Substitutions in a minibinder against translation initiation factor IF-1

The target is translation initiation factor IF-1 from metagenomes, possibly a single domain of it.

Target sequence: MSKIEYEMKPVEDKRVKTSRSIFDPLIDDFIRSGAELVEIVVEGRTTGYMVAQLRKRLEKRELDVEVSPGYDVLYLEKKKQTL

Starting binder sequence: HKIRIRVRVRAPGRRSEEEMRRVEEELRAEARRIAAGVPGARLVSVRAEYRPRRGTFYTGEIEAPASLSAHEVALILLLIARFIQSQ

Co-folded model of the target and the binder:
């Protein structure tokens, strides 16, 4: 087994937040899976909260997943290598 | 007052009809369990389909009370998406 390396990155918290949110497992599962796109629609409610939570985590972890918002929809998509 | 929560996942490539029907049955059972854990929610539909040039899509849709918090809605979405992505 390869060595396990602990990353001492600053969490963004001085007192915030929290949780490992339920969004981290979704992102991890998406990256690990063969899925290329997830579309989420919530008719009757906006998706802004979820978009913000996902983008925050994706940027913090520097992951190759893009979140694209729509009116009542959001998409998770694996970034393509242009090379 | 209700909301509809729909998750659709595109898997790469083509899956056999038999595999799509099996995943559809498993997703239906799982989505029913998820809905049963949320008062007032119910499974609306589950579907697996292949679209030429675009791939295989798995979709689950649950109807739930509009009174759910944003966190509760996100949890339902994540449970469905995690299940589909594990297939």

All structures and binding effects here are predicted, not measured, and may be mistaken.

Problem. With the starting binder as the baseline, what does tyrosine in place of Val7, in its first strand, do?

Solution. Predicted binding is greatly reduced. Val7 only grazes target Val38, Glu39 and Ile40, and the mutant has no reliable bound structure. The ring may be too large for the space.

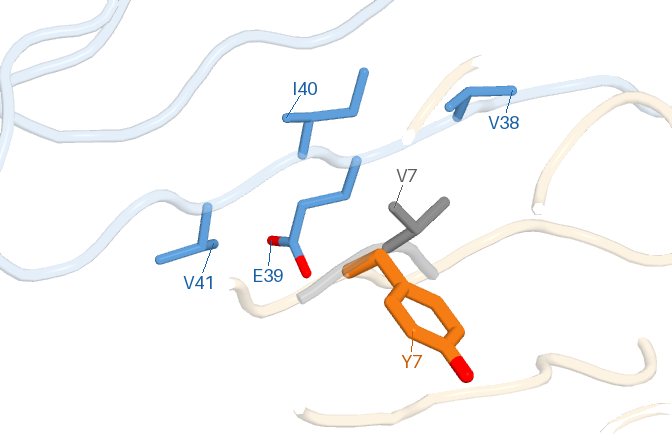
Tyrosine (orange) in place of Val7 (gray), overlaid on the earlier pose, with target Val38 to Val41 (blue). Throughout, dashed lines are the polar contacts of just the one model drawn; some don't hold up in repeat predictions, and the text doesn't count them.

Problem. What about tyrosine in place of Ile5, in the first strand, with glutamate in place of Val73, in the second helix?

Solution. The modelled interaction gets weaker. Ile5 lightly touches target Val41 and Val42, and binder Val73 rests on Val42, but the mutant's placement is uncertain. A charge against that nonpolar residue could be costly, though the tyrosine may also matter.

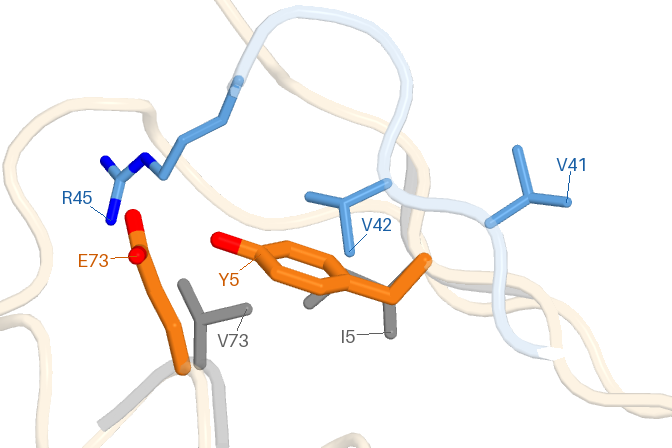
Tyrosine in place of Ile5 and glutamate in place of Val73, overlaid on the earlier pose, with target Val41, Val42 and Arg45.

Problem. How does phenylalanine in place of Leu78, in the second helix, fare?

Solution. Predicted binding is about unchanged, and the baseline stays. Leucine contacts target Ile22 and Leu26, while phenylalanine keeps only Leu26. Either hydrophobic side chain seems acceptable.

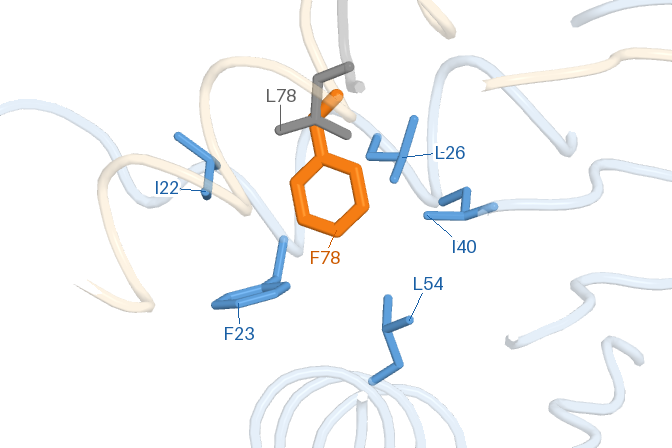
Phenylalanine in place of Leu78, with target Ile22, Phe23 and Leu26.

Problem. What follows from alanine in place of Leu77, in the same helix?

Solution. It is predicted to boost binding greatly, and this mutant becomes the baseline. Leucine meets target Ile40 and Met50, alanine only Ile40. Binder Ala74 now reaches target Tyr49 and binder Arg82 reaches target Leu26, while contacts with target Gly44 and Arg45 thin out. The smaller side chain may let the helix settle better.

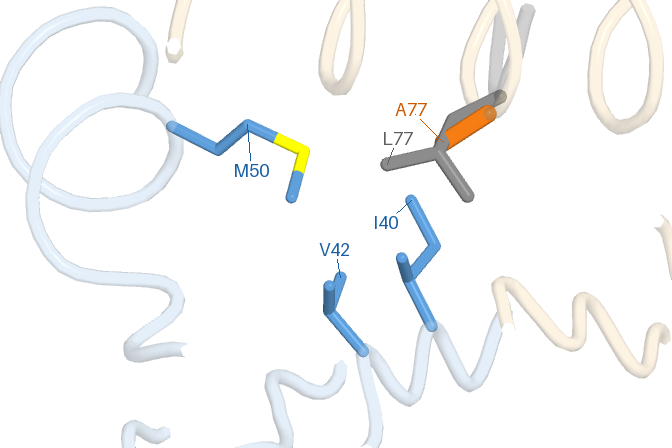
Alanine in place of Leu77, with target Ile40, Val42 and Met50.

Problem. What do two loop substitutions do, asparagine in place of Pro12 and glutamate in place of Ser69?

Solution. The mutant is far less likely to bind, by the model. Proline rests on target Gly34, which asparagine merely brushes, and position 69 hardly meets target Arg45 either way. The binder shifts, and its Arg10 loses a backbone hydrogen bond and salt bridge to target Glu36. Proline's rigidity may steady the strand's end, but its effect is not isolated.

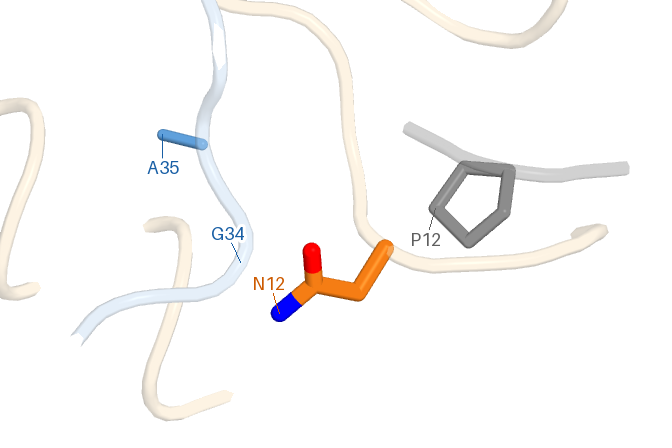
Asparagine in place of Pro12, the old binder overlaid on the new pose, with target Gly34 and Ala35.

Problem. How does the first strand take valine in place of Arg4 and tyrosine in place of Arg10?

Solution. The pair is computed to be roughly neutral and is not kept. Backbone hydrogen bonds to target Glu43, Glu36 and Leu37 persist, while the salt bridge to Glu36 gives way to packing. These positions seem to work mainly through their backbones.

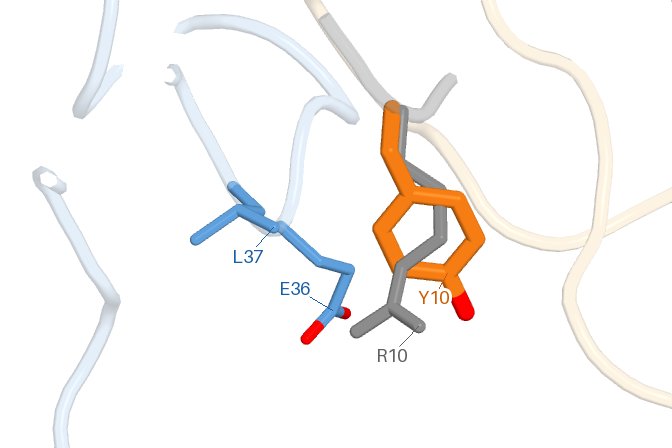
Tyrosine in place of Arg10, with target Glu36 and Leu37.

Problem. What happens with arginine in place of Gly13, in a loop, and valine in place of Ala77?

Solution. The modelled interaction holds about steady, so the baseline stands. Gly13 skims target Glu36, and arginine finds no lasting partner. Valine keeps target Ile40 and adds Leu26, suggesting room for a little more than alanine.

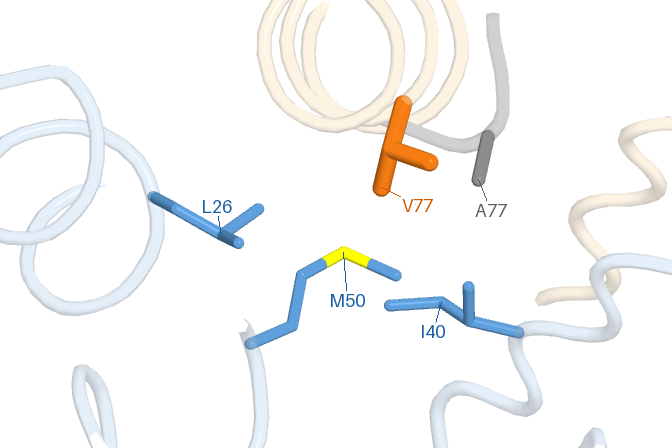
Valine in place of Ala77, with target Leu26, Ile40 and Met50.

Problem. What comes of alanine in place of Arg6, in the first strand, with glutamine in place of Leu68, in a loop?

Solution. Predicted binding falls sharply. Arg6 pairs with and lies against target Val41 and forms a salt bridge to Glu43, while binder Leu68's backbone bonds to target Arg45. The mutant cannot be placed reliably. Alanine cannot form that salt bridge, a plausible cause, but either substitution could be responsible.

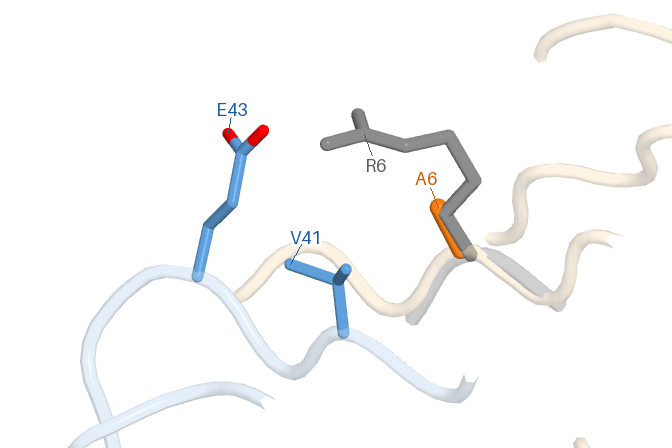
Alanine in place of Arg6, overlaid on the earlier pose, with target Val41 and Glu43.

Problem. How do the loops respond to serine in place of Pro12 and glutamate in place of Leu68?

Solution. This pair is computed to be very unfavorable. The original residues contact target Gly34 and Arg45 respectively, and no dependable pose emerges without them. Proline and leucine may help shape their loops, though their roles cannot be separated here.

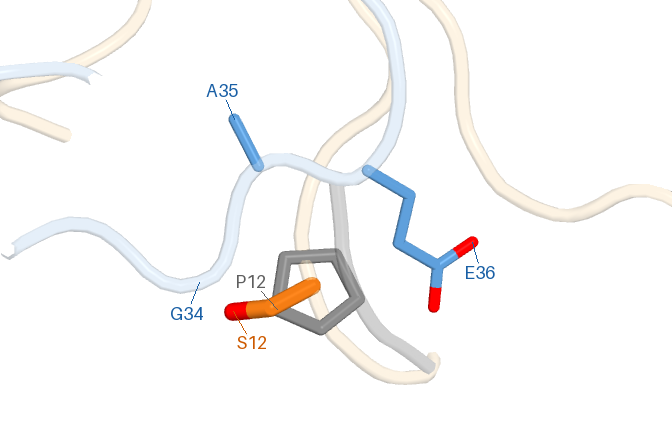
Serine in place of Pro12, overlaid on the earlier pose, with target Gly34, Ala35 and Glu36.

Problem. What is the effect of glutamate in place of Arg10, with phenylalanine in place of Ala81 in the second helix?

Solution. Together they are predicted to diminish binding. Glutamate keeps the backbone bonds but loses the salt bridge to target Glu36. Phenylalanine presses on target Leu26, Asp29, Phe30 and Val38, where alanine made little contact. Repulsion from Glu36 or crowding by the ring might outweigh the added packing.

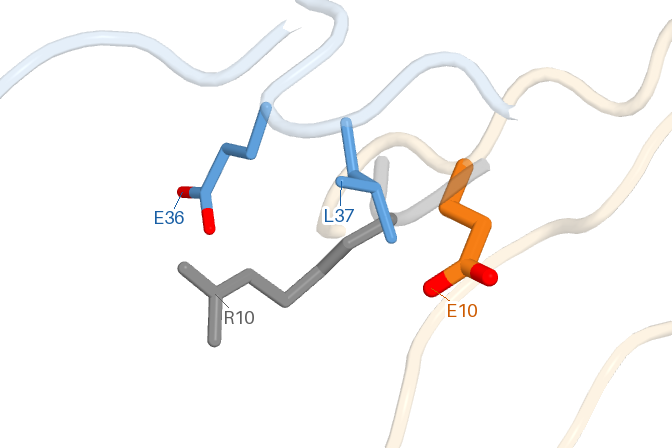
Glutamate in place of Arg10, with target Glu36 and Leu37.

Problem. What does glutamate in place of His71, early in the second helix, do?

Solution. The modelled interaction gets much weaker. Histidine lies against target Tyr49 and hydrogen-bonds to it. Glutamate instead meets target Phe23 and forms salt bridges to Arg57 and Arg61, in a shifted pose that loses strand contacts with target Glu36, Ile40 and Val41. On this baseline, the new charge pairs may come at the strand's expense.

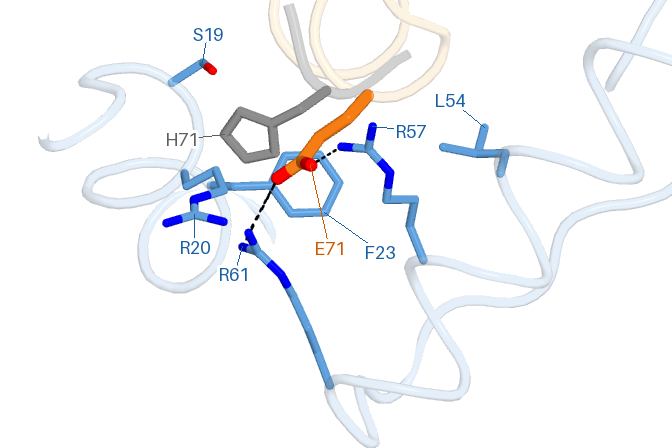
Glutamate in place of His71, the old binder overlaid on the new pose, with target Phe23, Arg57 and Arg61.

Problem. What about lysine in place of Val7 with tyrosine in place of Pro12?

Solution. By the model, this mutant is much less likely to bind. The original residues sit on target Ile40 and Gly34 respectively, and the mutant's pose is unresolved. A charge in a nonpolar spot, a loosened loop, or both could explain it.

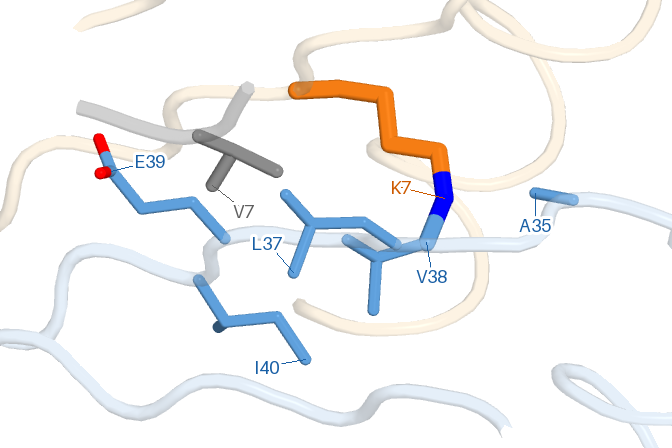
Lysine in place of Val7, with target Val38, Glu39 and Ile40.

Problem. How do valine in place of Arg10 and tyrosine in place of Leu78 fare?

Solution. Predicted binding is improved, and both join the baseline. Valine, which suits strands, gives up the salt bridge to target Glu36 but keeps the backbone bonds to Glu36 and Leu37. Tyrosine retains target Ile22 and Leu26 and trades Phe23 for Pro25, while binder Gln85 gains a hydrogen bond to target Ser33. Neither substitution can be credited alone.

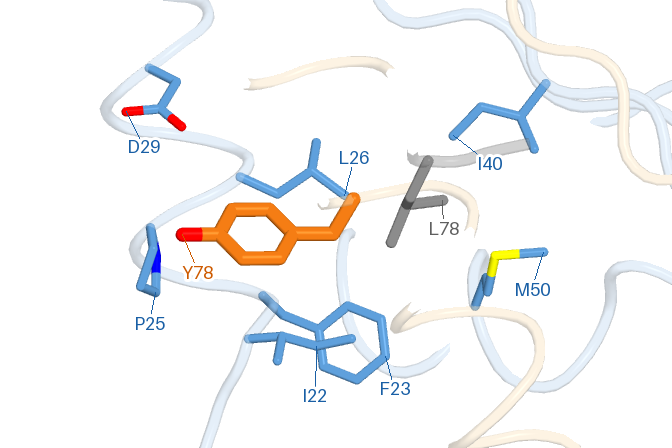
Tyrosine in place of Leu78, with target Ile22, Pro25 and Leu26.

Problem. What follows from asparagine in place of His71 and aspartate in place of its neighbor Glu72?

Solution. Predicted binding hardly moves, and neither is kept. Asparagine preserves histidine's packing and hydrogen bond with target Tyr49, which probably explains the tolerance. Neither acid at position 72 engages the target consistently.

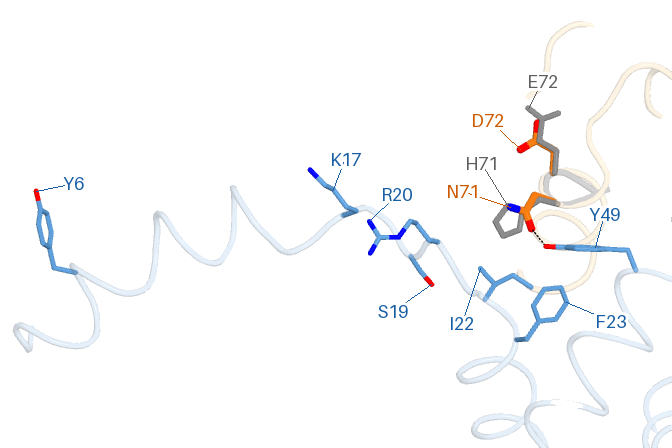
Asparagine in place of His71 and aspartate in place of Glu72, with target Ser19, Ile22 and Tyr49.

Problem. What happens with phenylalanine in place of Ile5?

Solution. It is computed to be strongly unfavorable. Isoleucine only brushes target Val41 and Val42, yet the mutant has no trustworthy pose. As may also hold for tyrosine here, a ring could disturb the packing that positions the strand.

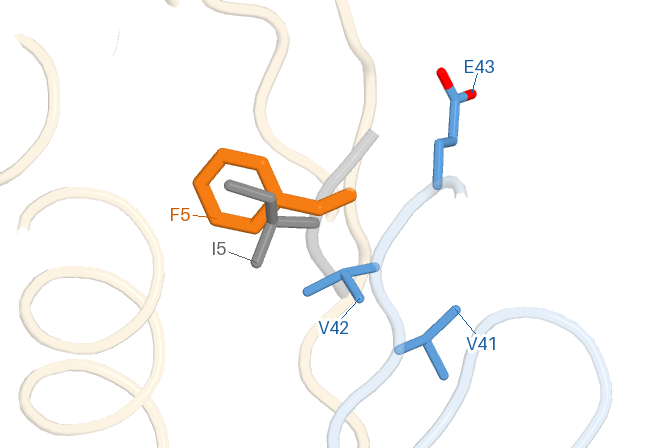
Phenylalanine in place of Ile5, with target Val41, Val42 and Glu43.

Problem. What does leucine in place of Pro39, in a binder loop, do?

Solution. The mutant is about as likely to bind, by the model, and the baseline stays. Neither residue keeps contact with the target, consistent with a position outside the interface.

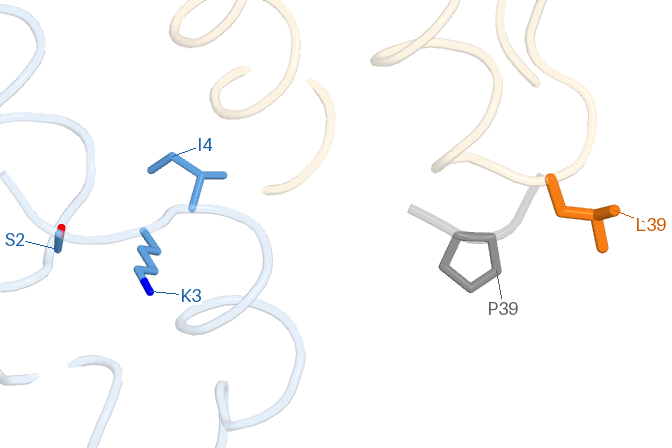
Leucine in place of Pro39, with target Ser2, Lys3 and Ile4.

Problem. How does lysine in place of Arg8, in the first strand, fare?

Solution. Predicted binding is essentially unchanged, and arginine stays. Lysine loses the packing against target Glu39 but keeps the backbone bond and salt bridge to it, so either positive residue seems to serve.

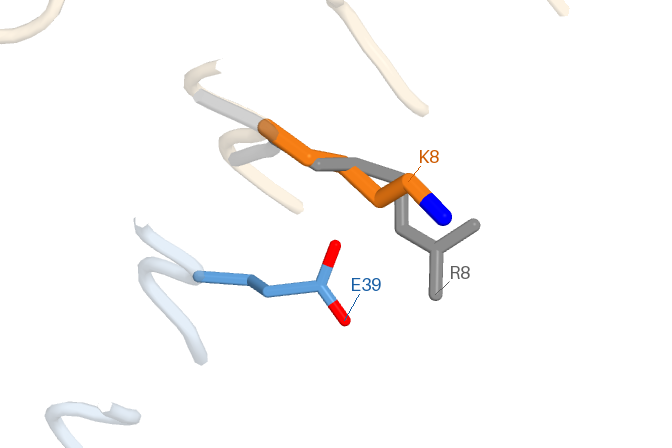
Lysine in place of Arg8, with target Glu39.

Problem. What does glutamate in place of His71 do on the present baseline?

Solution. The modelled interaction stays about as strong, and histidine is retained. Glutamate loses the hydrogen bond to target Tyr49 and the contact with Ile22, but lies against Tyr49 and Ser19. Its earlier large penalty apparently depends on the rest of the binder, though the contacts do not show why.

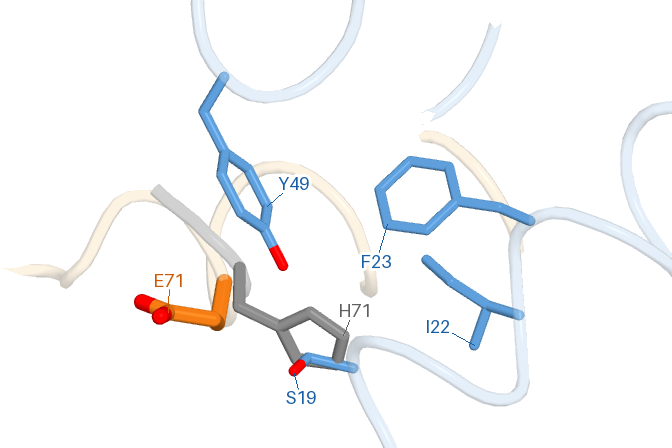
Glutamate in place of His71, with target Ser19, Ile22 and Tyr49.

The best design overall has valine in place of Arg10, alanine in place of Leu77 and tyrosine in place of Leu78. By the model, it is far more likely to bind than the start, and its interface is predicted with confidence.

Final sequence: HKIRIRVRVVAPGRRSEEEMRRVEEELRAEARRIAAGVPGARLVSVRAEYRPRRGTFYTGEIEAPASLSAHEVALIAYLIARFIQSQ

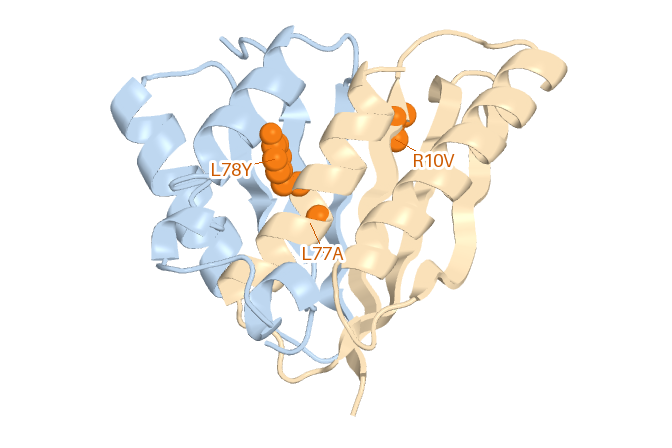
The final complex, with the target pale blue, the binder pale orange and side chains that differ from the start as orange spheres.

The predictions favor a binder strand whose positions 4, 6, 8 and 10 pair through the backbone with the target's strand from Glu36 to Glu43. Positive side chains at binder positions 6 and 8 complement target Glu43 and Glu39, while 4 and 10 can be uncharged. Between them, aliphatic Ile5 and Val7 are preferred to aromatic rings.

On the binder's second helix, the predictions favor nonpolar Val73 against target Val42, a small alanine or valine at 77 against target Ile40, and a large hydrophobic or aromatic residue at 78 against target Leu26. Histidine or asparagine at 71 can hydrogen-bond to target Tyr49, whereas glutamate there is risky. Replacing binder Pro12 or Leu68, putting an acid at 10 or 73, or adding a ring at 81 also looks best avoided, although that evidence comes only from paired substitutions.